The target was a DUF2442 domain-containing protein from Eubacteriales, possibly a single domain of it, and the binder was an antibody Fv.

Target sequence: MPKITGLKPVEEYRIEIGFNNGNTIILDLKDKVQTTRFRELMDTNFFQQIKTDGNRIYWGEMTEISVTEIFELAQREIEDYF

Starting design: VH: EVQLVESGGGLVQPGKSLKLSCEASGFTDGPGPMHWVRQAPGRGLESVAYISADSSEIKYADAVKGRFTVSRDNAKNLLFLQMNILKSEDTAMYYCARLGSSPAYWGQGTMVTVSS VL: DIQMTQSPSSLPASLGDRVTINCQASQDIDRELNWYQQKPGKAPKLLIYYTSYLADGVPSRFSGSGSGRDSSFTISSLESEDIGSYYCQQGYEVLITFGPGTKLEIK

Modelled complex:
Amino acid sequence: MPKITGLKPVEEYRIEIGFNNGNTIILDLKDKVQTTRFRELMDTNFFQQIKTDGNRIYWGEMTEISVTEIFELAQREIEDYF
Amino acid sequence: EVQLVESGGGLVQPGKSLKLSCEASGFTDGPGPMHWVRQAPGRGLESVAYISADSSEIKYADAVKGRFTVSRDNAKNLLFLQMNILKSEDTAMYYCARLGSSPAYWGQGTMVTVSS
Amino acid sequence: DIQMTQSPSSLPASLGDRVTINCQASQDIDRELNWYQQKPGKAPKLLIYYTSYLADGVPSRFSGSGSGRDSSFTISSLESEDIGSYYCQQGYEVLITFGPGTKLEIK
């Protein structure tokens, strides 16, 4: 699995995620922030406090998304579009 | 160590009021969204209320709307449930919880018995 | 509110059995479905979130699947420590709701 090397939270609920293989994913959580798991991210200050250990992105102690799940969420956005 | 501790349960007559408290400790990321969940003896889990970290969004189960009020004091790490117009069907163990994906945190509960 | 149903309500089983519990929502909840285990006298414990991801420390004999309105939970080989009640719970919206529960008993 590629490792996360860069994070940039952007307006609303988007995150630019850079990987050590040079690729970038833009993960859009706008359709997830109404859910119990991601509702905290509607607080812009909390959303901006995103962190990574290379294998996941996380906020605080409760909210995390692994690299595997990042790719799965991104894949579903593509499938839903088409 | 993360802990959620409920208090304020007891025996109360129908039509009366009771206020529950939940003290949160050990969280390092500040206040988070909280839930009240109840369980009648021998029965399943039933959601009661949700409150966001800053109290800007609050939701109630239909069974308690208009009778229960959730609130919080983040400076003291306290969550509250004001229960008015109590009915026998409100008899349950009441849990506070900080829920999401993983991990989930639950208190041990406080028992409320509504009986004449 | 999103109503959740669960079947069976009671499930007697033998050690080593494969056990399956089904859950149905009153509307499409995508994959926003969690599973909890509750032992008598204890608070619930999260086992599975987002339909199929195991919570930390949960043994691999537990699994989940489904989407939309229908989800299932499986224990591949029942162990004595698996006695308890199991609840599905939708997280599609912040006002969560639970299934009515399944009481798993060892014969």

Every structure and binding outcome described here was computed, not measured. Numbering is sequential along each chain, with H: marking the heavy chain, L: the light chain and no prefix the target.

At the start, CDR-L1 formed salt bridges with Lys32, CDR-L2 reached Glu69 and Glu72, and CDR-L3 lay against Thr36. On the heavy chain, CDR-H1 met Glu61 and Glu40, CDR-H2 paired with Arg39, and CDR-H3 rested on Arg37 and Met62. This was the first template, meaning the best design so far, on which each new design was built and against which it was judged.

## Design 1: H:99, L:31 and L:92

The replacements were H:leucine 99 to proline, L:arginine 31 to glycine and L:tyrosine 92 to arginine. H:Leu99 had grazed Thr36 and Met62, L:Arg31 had lain against the like-charged Arg76, and L:Tyr92 had brushed Gln34 and Thr35.

Under this variant, the predicted interaction was essentially unaffected, and the template stayed. All three new residues touched the target only lightly. The old side chains probably contributed little, though opposing effects could have cancelled.

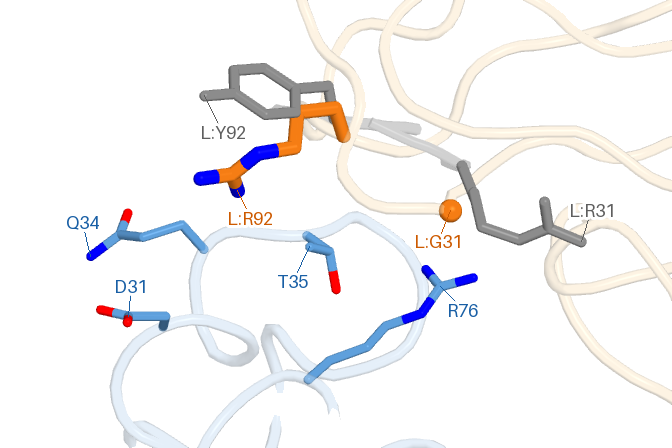
L:tyrosine 92 to arginine and L:arginine 31 to glycine, with old side chains in gray, new ones in orange and target Asp31, Gln34, Thr35 and Arg76 in blue. Here and below, any dashes link polar atoms that lie close in one sampled model; only those that persist from model to model count as bonds in the text.

## Design 2: L:93

L:glutamate 93 to glutamine altered a CDR-L3 residue whose backbone hydrogen-bonded to Thr36.

Upon this replacement, the complex was predicted to form about as readily, and the template was kept. Glutamine made the same backbone bond, which suggested that the charge here mattered little.

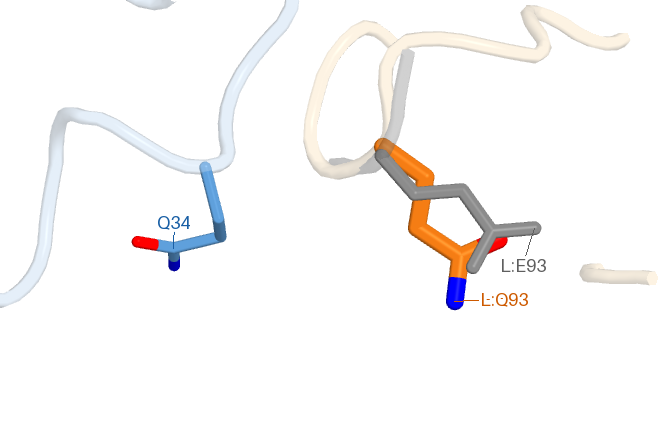
L:glutamate 93 to glutamine, beside target Gln34.

## Design 3: H:57

H:glutamate 57 to lysine reversed the charge of the CDR-H2 residue that formed a salt bridge with Arg39.

The predicted effect on binding, judged against the template, was a reduction, and lysine was rejected. The complex could no longer be modelled reliably. A positive side chain facing Arg39 plausibly turned attraction into repulsion.

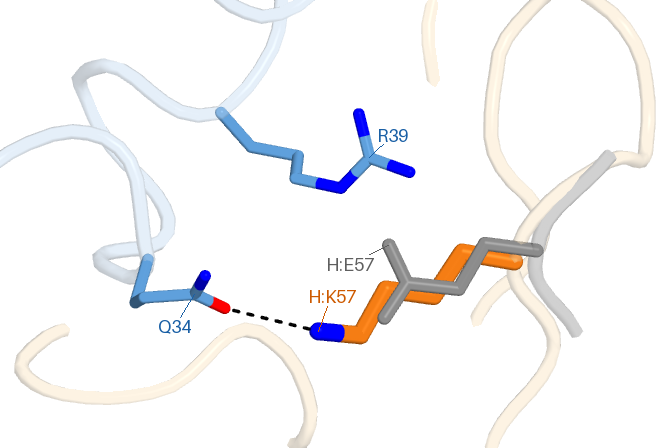
H:glutamate 57 to lysine, with target Gln34 and Arg39.

## Design 4: H:102

H:serine 102 to threonine added a methyl group to a CDR-H3 residue that just reached Met62.

The computed consequence was preserved binding, with no change of template. Threonine likewise only skimmed Met62, while H:Ser101 shifted from Arg37 to Met62. There seemed to be room for the methyl group but little for it to grip.

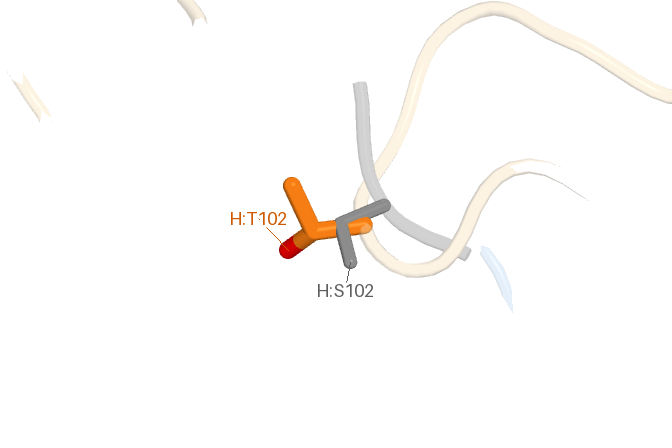
H:serine 102 to threonine, with no target residue near enough to be drawn.

## Design 5: L:50, L:91 and L:92

This design combined L:tyrosine 50 to lysine, L:glycine 91 to lysine and L:tyrosine 92 to isoleucine. L:Tyr50 had hydrogen-bonded to Lys32, L:Gly91 had made a backbone-to-backbone bond with Thr36, and L:Tyr92 had lightly met Gln34 and Thr35.

Under this variant, the predicted interaction was strongly disfavoured, and the set was dropped. No dependable arrangement of the complex emerged. The lysines may have been repelled by Lys32 and Arg37, and a side chain at L:91 may have crowded Thr36, but these effects could not be separated.

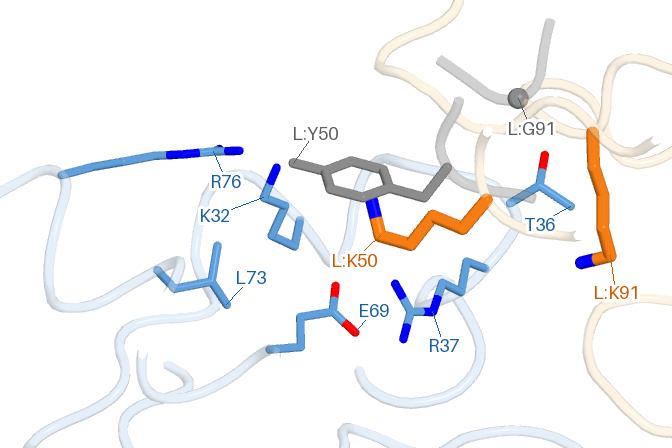
L:tyrosine 50 to lysine and L:glycine 91 to lysine, with target Lys32, Thr36, Arg37, Glu69, Leu73 and Arg76.

## Design 6: H:28

H:threonine 28 to tyrosine changed a CDR-H1 residue that hydrogen-bonded to Glu61 through both backbone and side chain.

Upon this replacement, the modelled complex formed more readily, and the design became the template. Tyrosine kept the backbone bond and lay against Glu61. H:Ser101 settled on Met62, while H:Asp29 loosened from Gly60 and Glu61. The ring's broader surface may have outweighed the lost contacts.

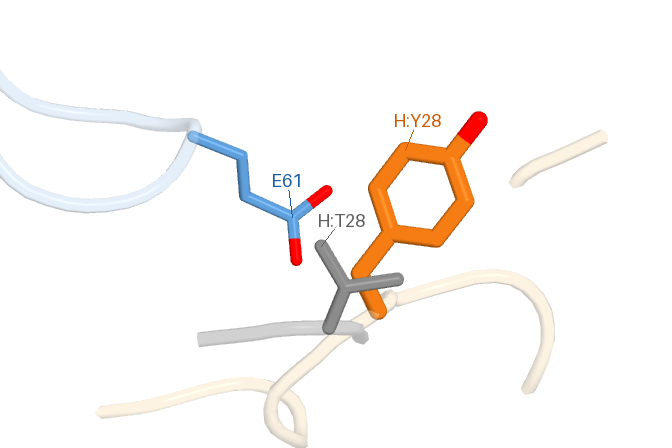
H:threonine 28 to tyrosine, beside target Glu61.

## Design 7: H:33

H:proline 33 to alanine removed a ring in CDR-H1 that rested on Glu40.

The effect on computed binding was a reduction, so proline stayed. Alanine made a backbone hydrogen bond to Glu40 but lost the packing. Proline's close fit, or its stiffening of the loop, was apparently worth more than that bond.

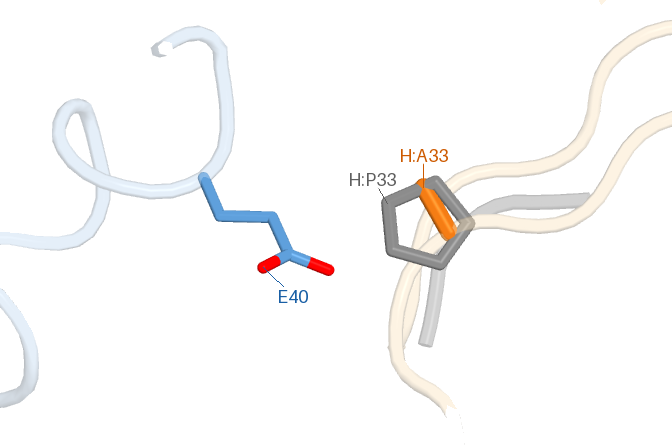
H:proline 33 to alanine, beside target Glu40.

## Design 8: L:96

L:isoleucine 96 to glutamine put an amide in place of the CDR-L3 hydrocarbon side chain pressed against Thr36.

The predicted consequence was greatly weakened binding, and isoleucine was retained. The placement on the target became uncertain. Glutamine probably lost a snug nonpolar contact and buried a polar group without a suitable partner.

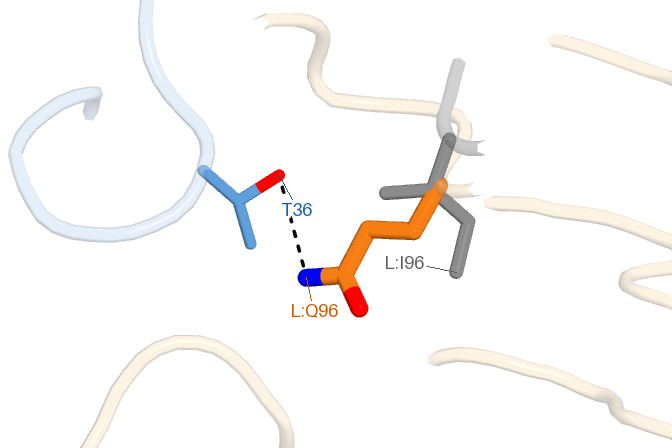
L:isoleucine 96 to glutamine, beside target Thr36.

## Design 9: H:27

H:phenylalanine 27 to tyrosine added a hydroxyl to a CDR-H1 ring that, in the current template, leaned on Met62.

Under this variant, the modelled interaction was disfavoured, and the template stood. Tyrosine left Met62 and only brushed Glu61. H:Ser101 also left Met62 for Arg37, while H:Asp29 regained contacts with Gly60 and Glu61. The hydroxyl may have fitted poorly beside the nonpolar methionine.

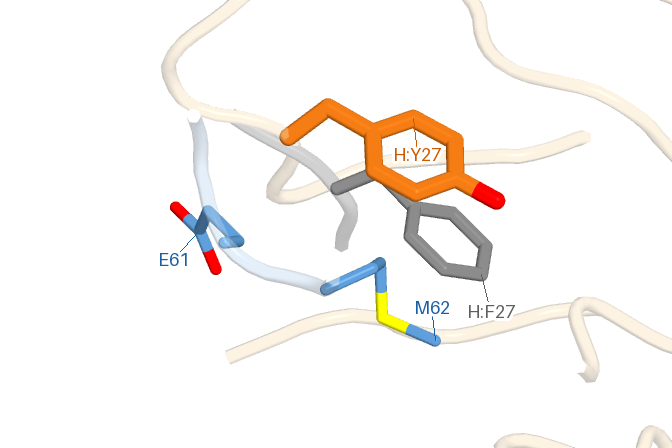
H:phenylalanine 27 to tyrosine, with target Glu61 and Met62.

## Design 10: H:28, H:99 and L:50

The replacements were H:tyrosine 28 to lysine, H:leucine 99 to methionine and L:tyrosine 50 to asparagine. H:Tyr28 had held Glu61 by packing and a backbone bond, H:Leu99 had grazed Thr36, and L:Tyr50 had hydrogen-bonded to Lys32 and rested on Leu73.

Upon these replacements, the complex was predicted to form far more readily, and all three entered the template. H:Lys28 kept the backbone bond, H:Met99 skimmed Thr36 and Met62, and L:Asn50 hydrogen-bonded to Glu69. Elsewhere, H:Asp29 returned to Gly60 and Glu61 and H:Ser101 bonded to Arg37, while H:Arg98 lost a salt bridge to Glu40. The new polar pairings may have helped, but this design alone could not apportion credit.

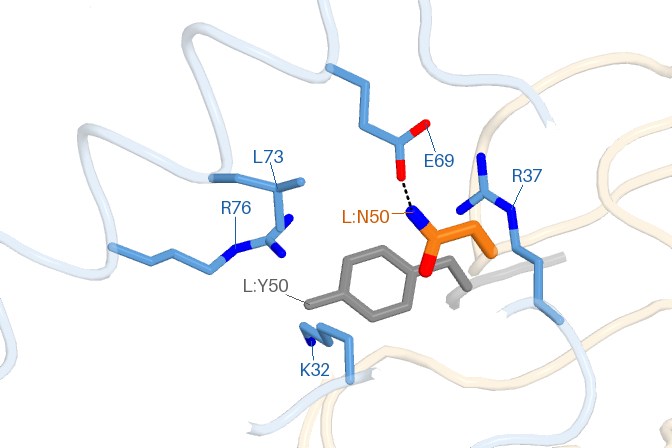
L:tyrosine 50 to asparagine, with target Lys32, Arg37, Glu69, Leu73 and Arg76.

## Design 11: H:26, H:27 and H:98

This design joined H:glycine 26 to asparagine, H:phenylalanine 27 to leucine and H:arginine 98 to lysine. H:Gly26 had just reached Glu61, H:Phe27 had lain against it, and H:Arg98 had rested on Met62.

The predicted effect on binding was a reduction, and none was adopted. H:Lys98 still covered Met62, but H:Asn26 and H:Leu27 had no lasting target contact. H:Lys28 gained a salt bridge to Glu61, yet both it and H:Asp29 lost backbone bonds to that residue. A displaced CDR-H1 was a plausible cause, though no single replacement could be blamed.

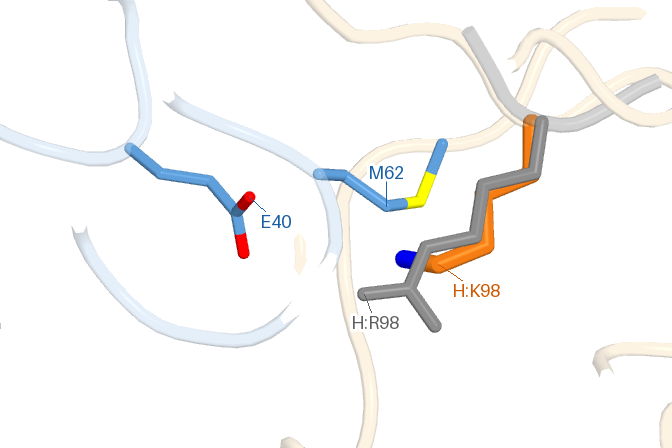
H:arginine 98 to lysine, with target Glu40 and Met62.

## Design 12: L:50

L:asparagine 50 to tyrosine restored the starting residue where asparagine had hydrogen-bonded to Glu69.

The computed consequence was weakened binding, so asparagine remained. Tyrosine lay against Glu69 and Leu73 without that bond. This isolated L:Asn50 as a contributor to the gain in design 10, and suggested that a compact amide suited this charged patch better than a bulky ring.

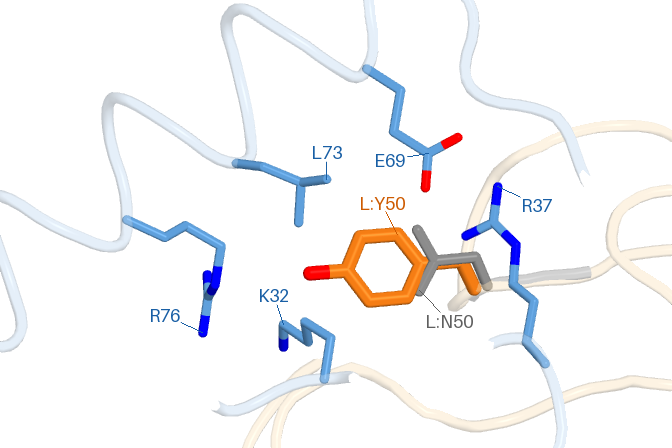
L:asparagine 50 to tyrosine, with target Lys32, Arg37, Glu69, Leu73 and Arg76.

## Design 13: H:102

H:serine 102 to arginine lengthened a residue that now lightly touched Glu64.

Under this variant, the predicted interaction was about the same, and serine was kept. Arginine lay along Glu64 and formed a salt bridge with it. The cost of ordering and desolvating a long charged side chain may have offset the attraction. As with threonine, the position seemed tolerant.

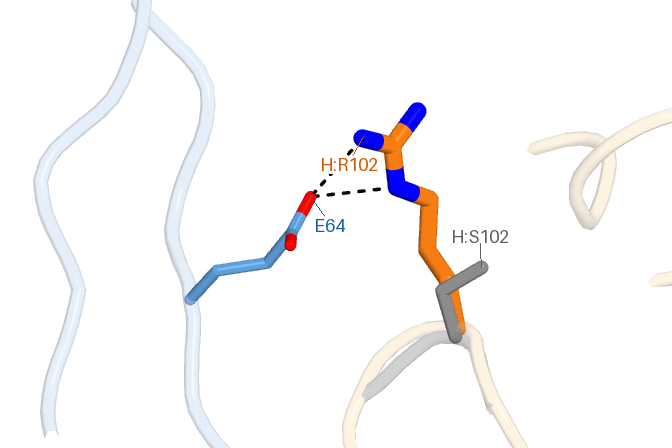
H:serine 102 to arginine, beside target Glu64.

## Design 14: H:50, H:105 and L:31

The replacements were H:tyrosine 50 to serine, H:tyrosine 105 to arginine and L:arginine 31 to serine. H:Tyr50 had grazed Arg39, H:Tyr105 had covered Met62, and L:Arg31 had lain against Arg76.

Upon these replacements, the modelled complex formed far less readily, and they were discarded. H:Ser50 hydrogen-bonded to Arg39 and L:Ser31 to Arg76, but H:Arg105 scarcely reached Met62. H:Asp29 lost its backbone bond to Glu61 and came near the like-charged Glu40. Removing the aromatic rings may have cost more than the new bonds returned, although neither removal was tested alone.

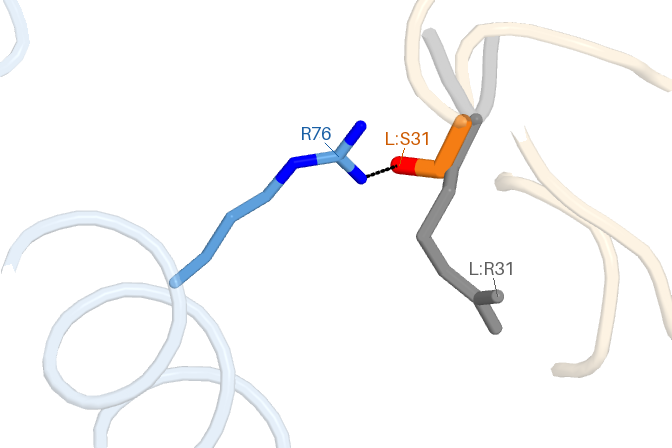
L:arginine 31 to serine, beside target Arg76.

## Design 15: L:31

L:arginine 31 to methionine removed the positive charge from the CDR-L1 side chain lying against Arg76.

The effect on predicted binding was neutral, and the template stayed. Methionine kept the packing without the like-charge pairing. Any repulsion had presumably been mild or offset by nearby acidic residues.

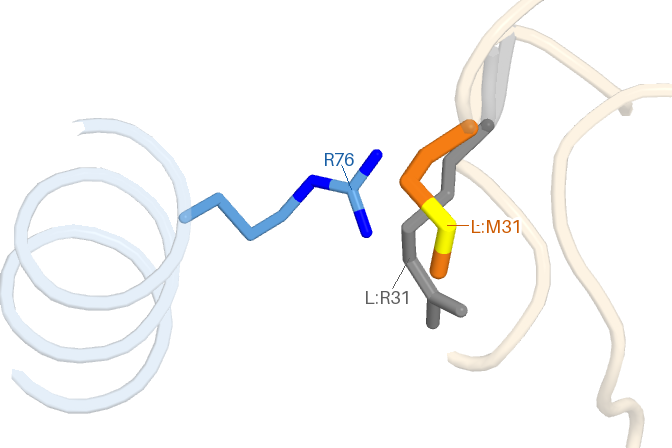
L:arginine 31 to methionine, beside target Arg76.

## Design 16: H:57

H:glutamate 57 to tyrosine removed the acid that paired with Arg39.

The modelled consequence was preserved binding, and glutamate was retained. Tyrosine rested against Arg39, a partnership that often suits aromatic rings and arginine. Taken with design 3, this suggested that the salt bridge was replaceable, whereas a positive charge was unwelcome.

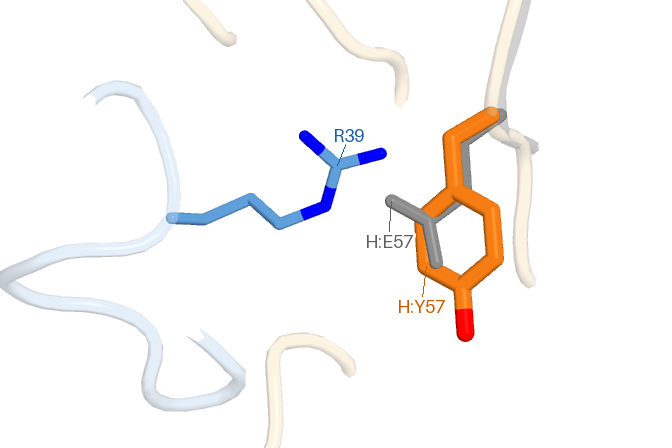
H:glutamate 57 to tyrosine, beside target Arg39.

## Design 17: H:103

H:proline 103 to serine changed a CDR-H3 residue that skimmed Glu61 and Met62.

Under this variant, the predicted interaction was favoured, and the design became the template. Serine itself only brushed Met62. However, H:Ser101 now bonded to Arg37 through its backbone instead of its side chain and lay against Phe38, and H:Phe27 returned to Met62. The gain was probably indirect, with the loop settling more closely once freed of proline's constraint.

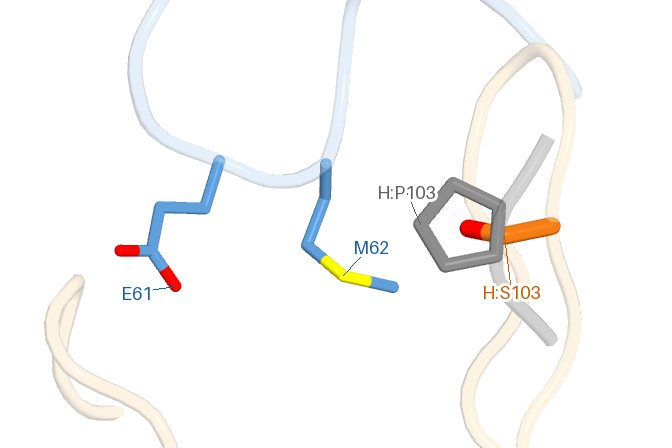
H:proline 103 to serine, with target Glu61 and Met62.

## Design 18: H:29

H:aspartate 29 to glycine removed a side chain that rested on Gly60 and Glu61 and hydrogen-bonded to the Glu61 backbone.

Upon this replacement, the complex was predicted to form about as readily, and aspartate stayed. Glycine bonded to Glu61 through its own backbone, which may have compensated for the missing side chain.

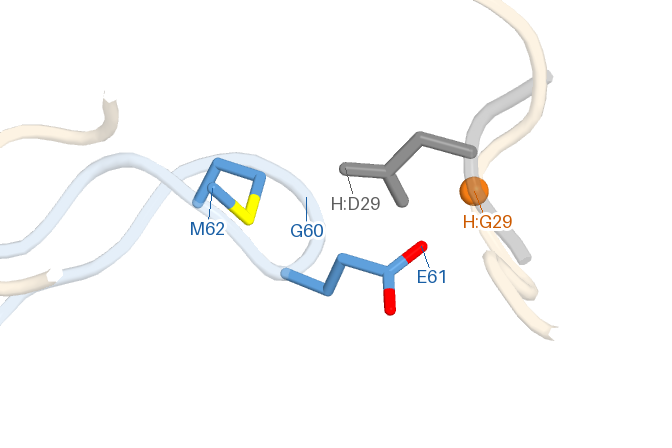
H:aspartate 29 to glycine, with target Gly60, Glu61 and Met62.

## The best design and what the target wanted

Design 17 was the best overall, with a confidently modelled interface and far better predicted binding than the start. It carried H:threonine 28 to lysine, H:leucine 99 to methionine, H:proline 103 to serine and L:tyrosine 50 to asparagine.

Final sequence: VH: EVQLVESGGGLVQPGKSLKLSCEASGFKDGPGPMHWVRQAPGRGLESVAYISADSSEIKYADAVKGRFTVSRDNAKNLLFLQMNILKSEDTAMYYCARMGSSSAYWGQGTMVTVSS VL: DIQMTQSPSSLPASLGDRVTINCQASQDIDRELNWYQQKPGKAPKLLIYNTSYLADGVPSRFSGSGSGRDSSFTISSLESEDIGSYYCQQGYEVLITFGPGTKLEIK

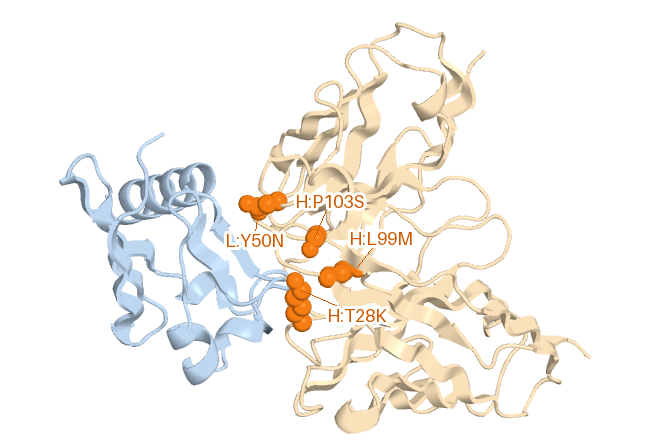
The whole final complex, with the target in pale blue, the binder in pale orange and side chains that differ from the start as orange spheres.

On the light chain, the predictions favoured nonpolar isoleucine at L:96 against Thr36 and a compact amide at L:50 for Glu69. The best model also kept L:Gly91 bonded to the Thr36 backbone, the acids L:Asp30 and L:Glu32 paired with Lys32, and L:Tyr53 bonded to Glu72, though none was tested alone.

On the heavy chain, they favoured phenylalanine at H:27, joining H:Arg98 and H:Tyr105 around Met62, proline at H:33 against Glu40, and an acid or aromatic ring at H:57 facing Arg39. Serine was preferred to proline at H:103, apparently letting H:Ser101 nestle against Arg37, Phe38 and Met62 to Glu64. Positions H:29, H:102, L:31 and L:93 tolerated the single replacements tried.

The predictions argued against a positive charge facing Arg39, an amide at L:96, a hydroxyl on the H:27 ring and tyrosine at L:50. An added hydrogen bond or salt bridge was not enough by itself, so the safer course was to preserve the close packing around Thr36, Glu40 and Met62.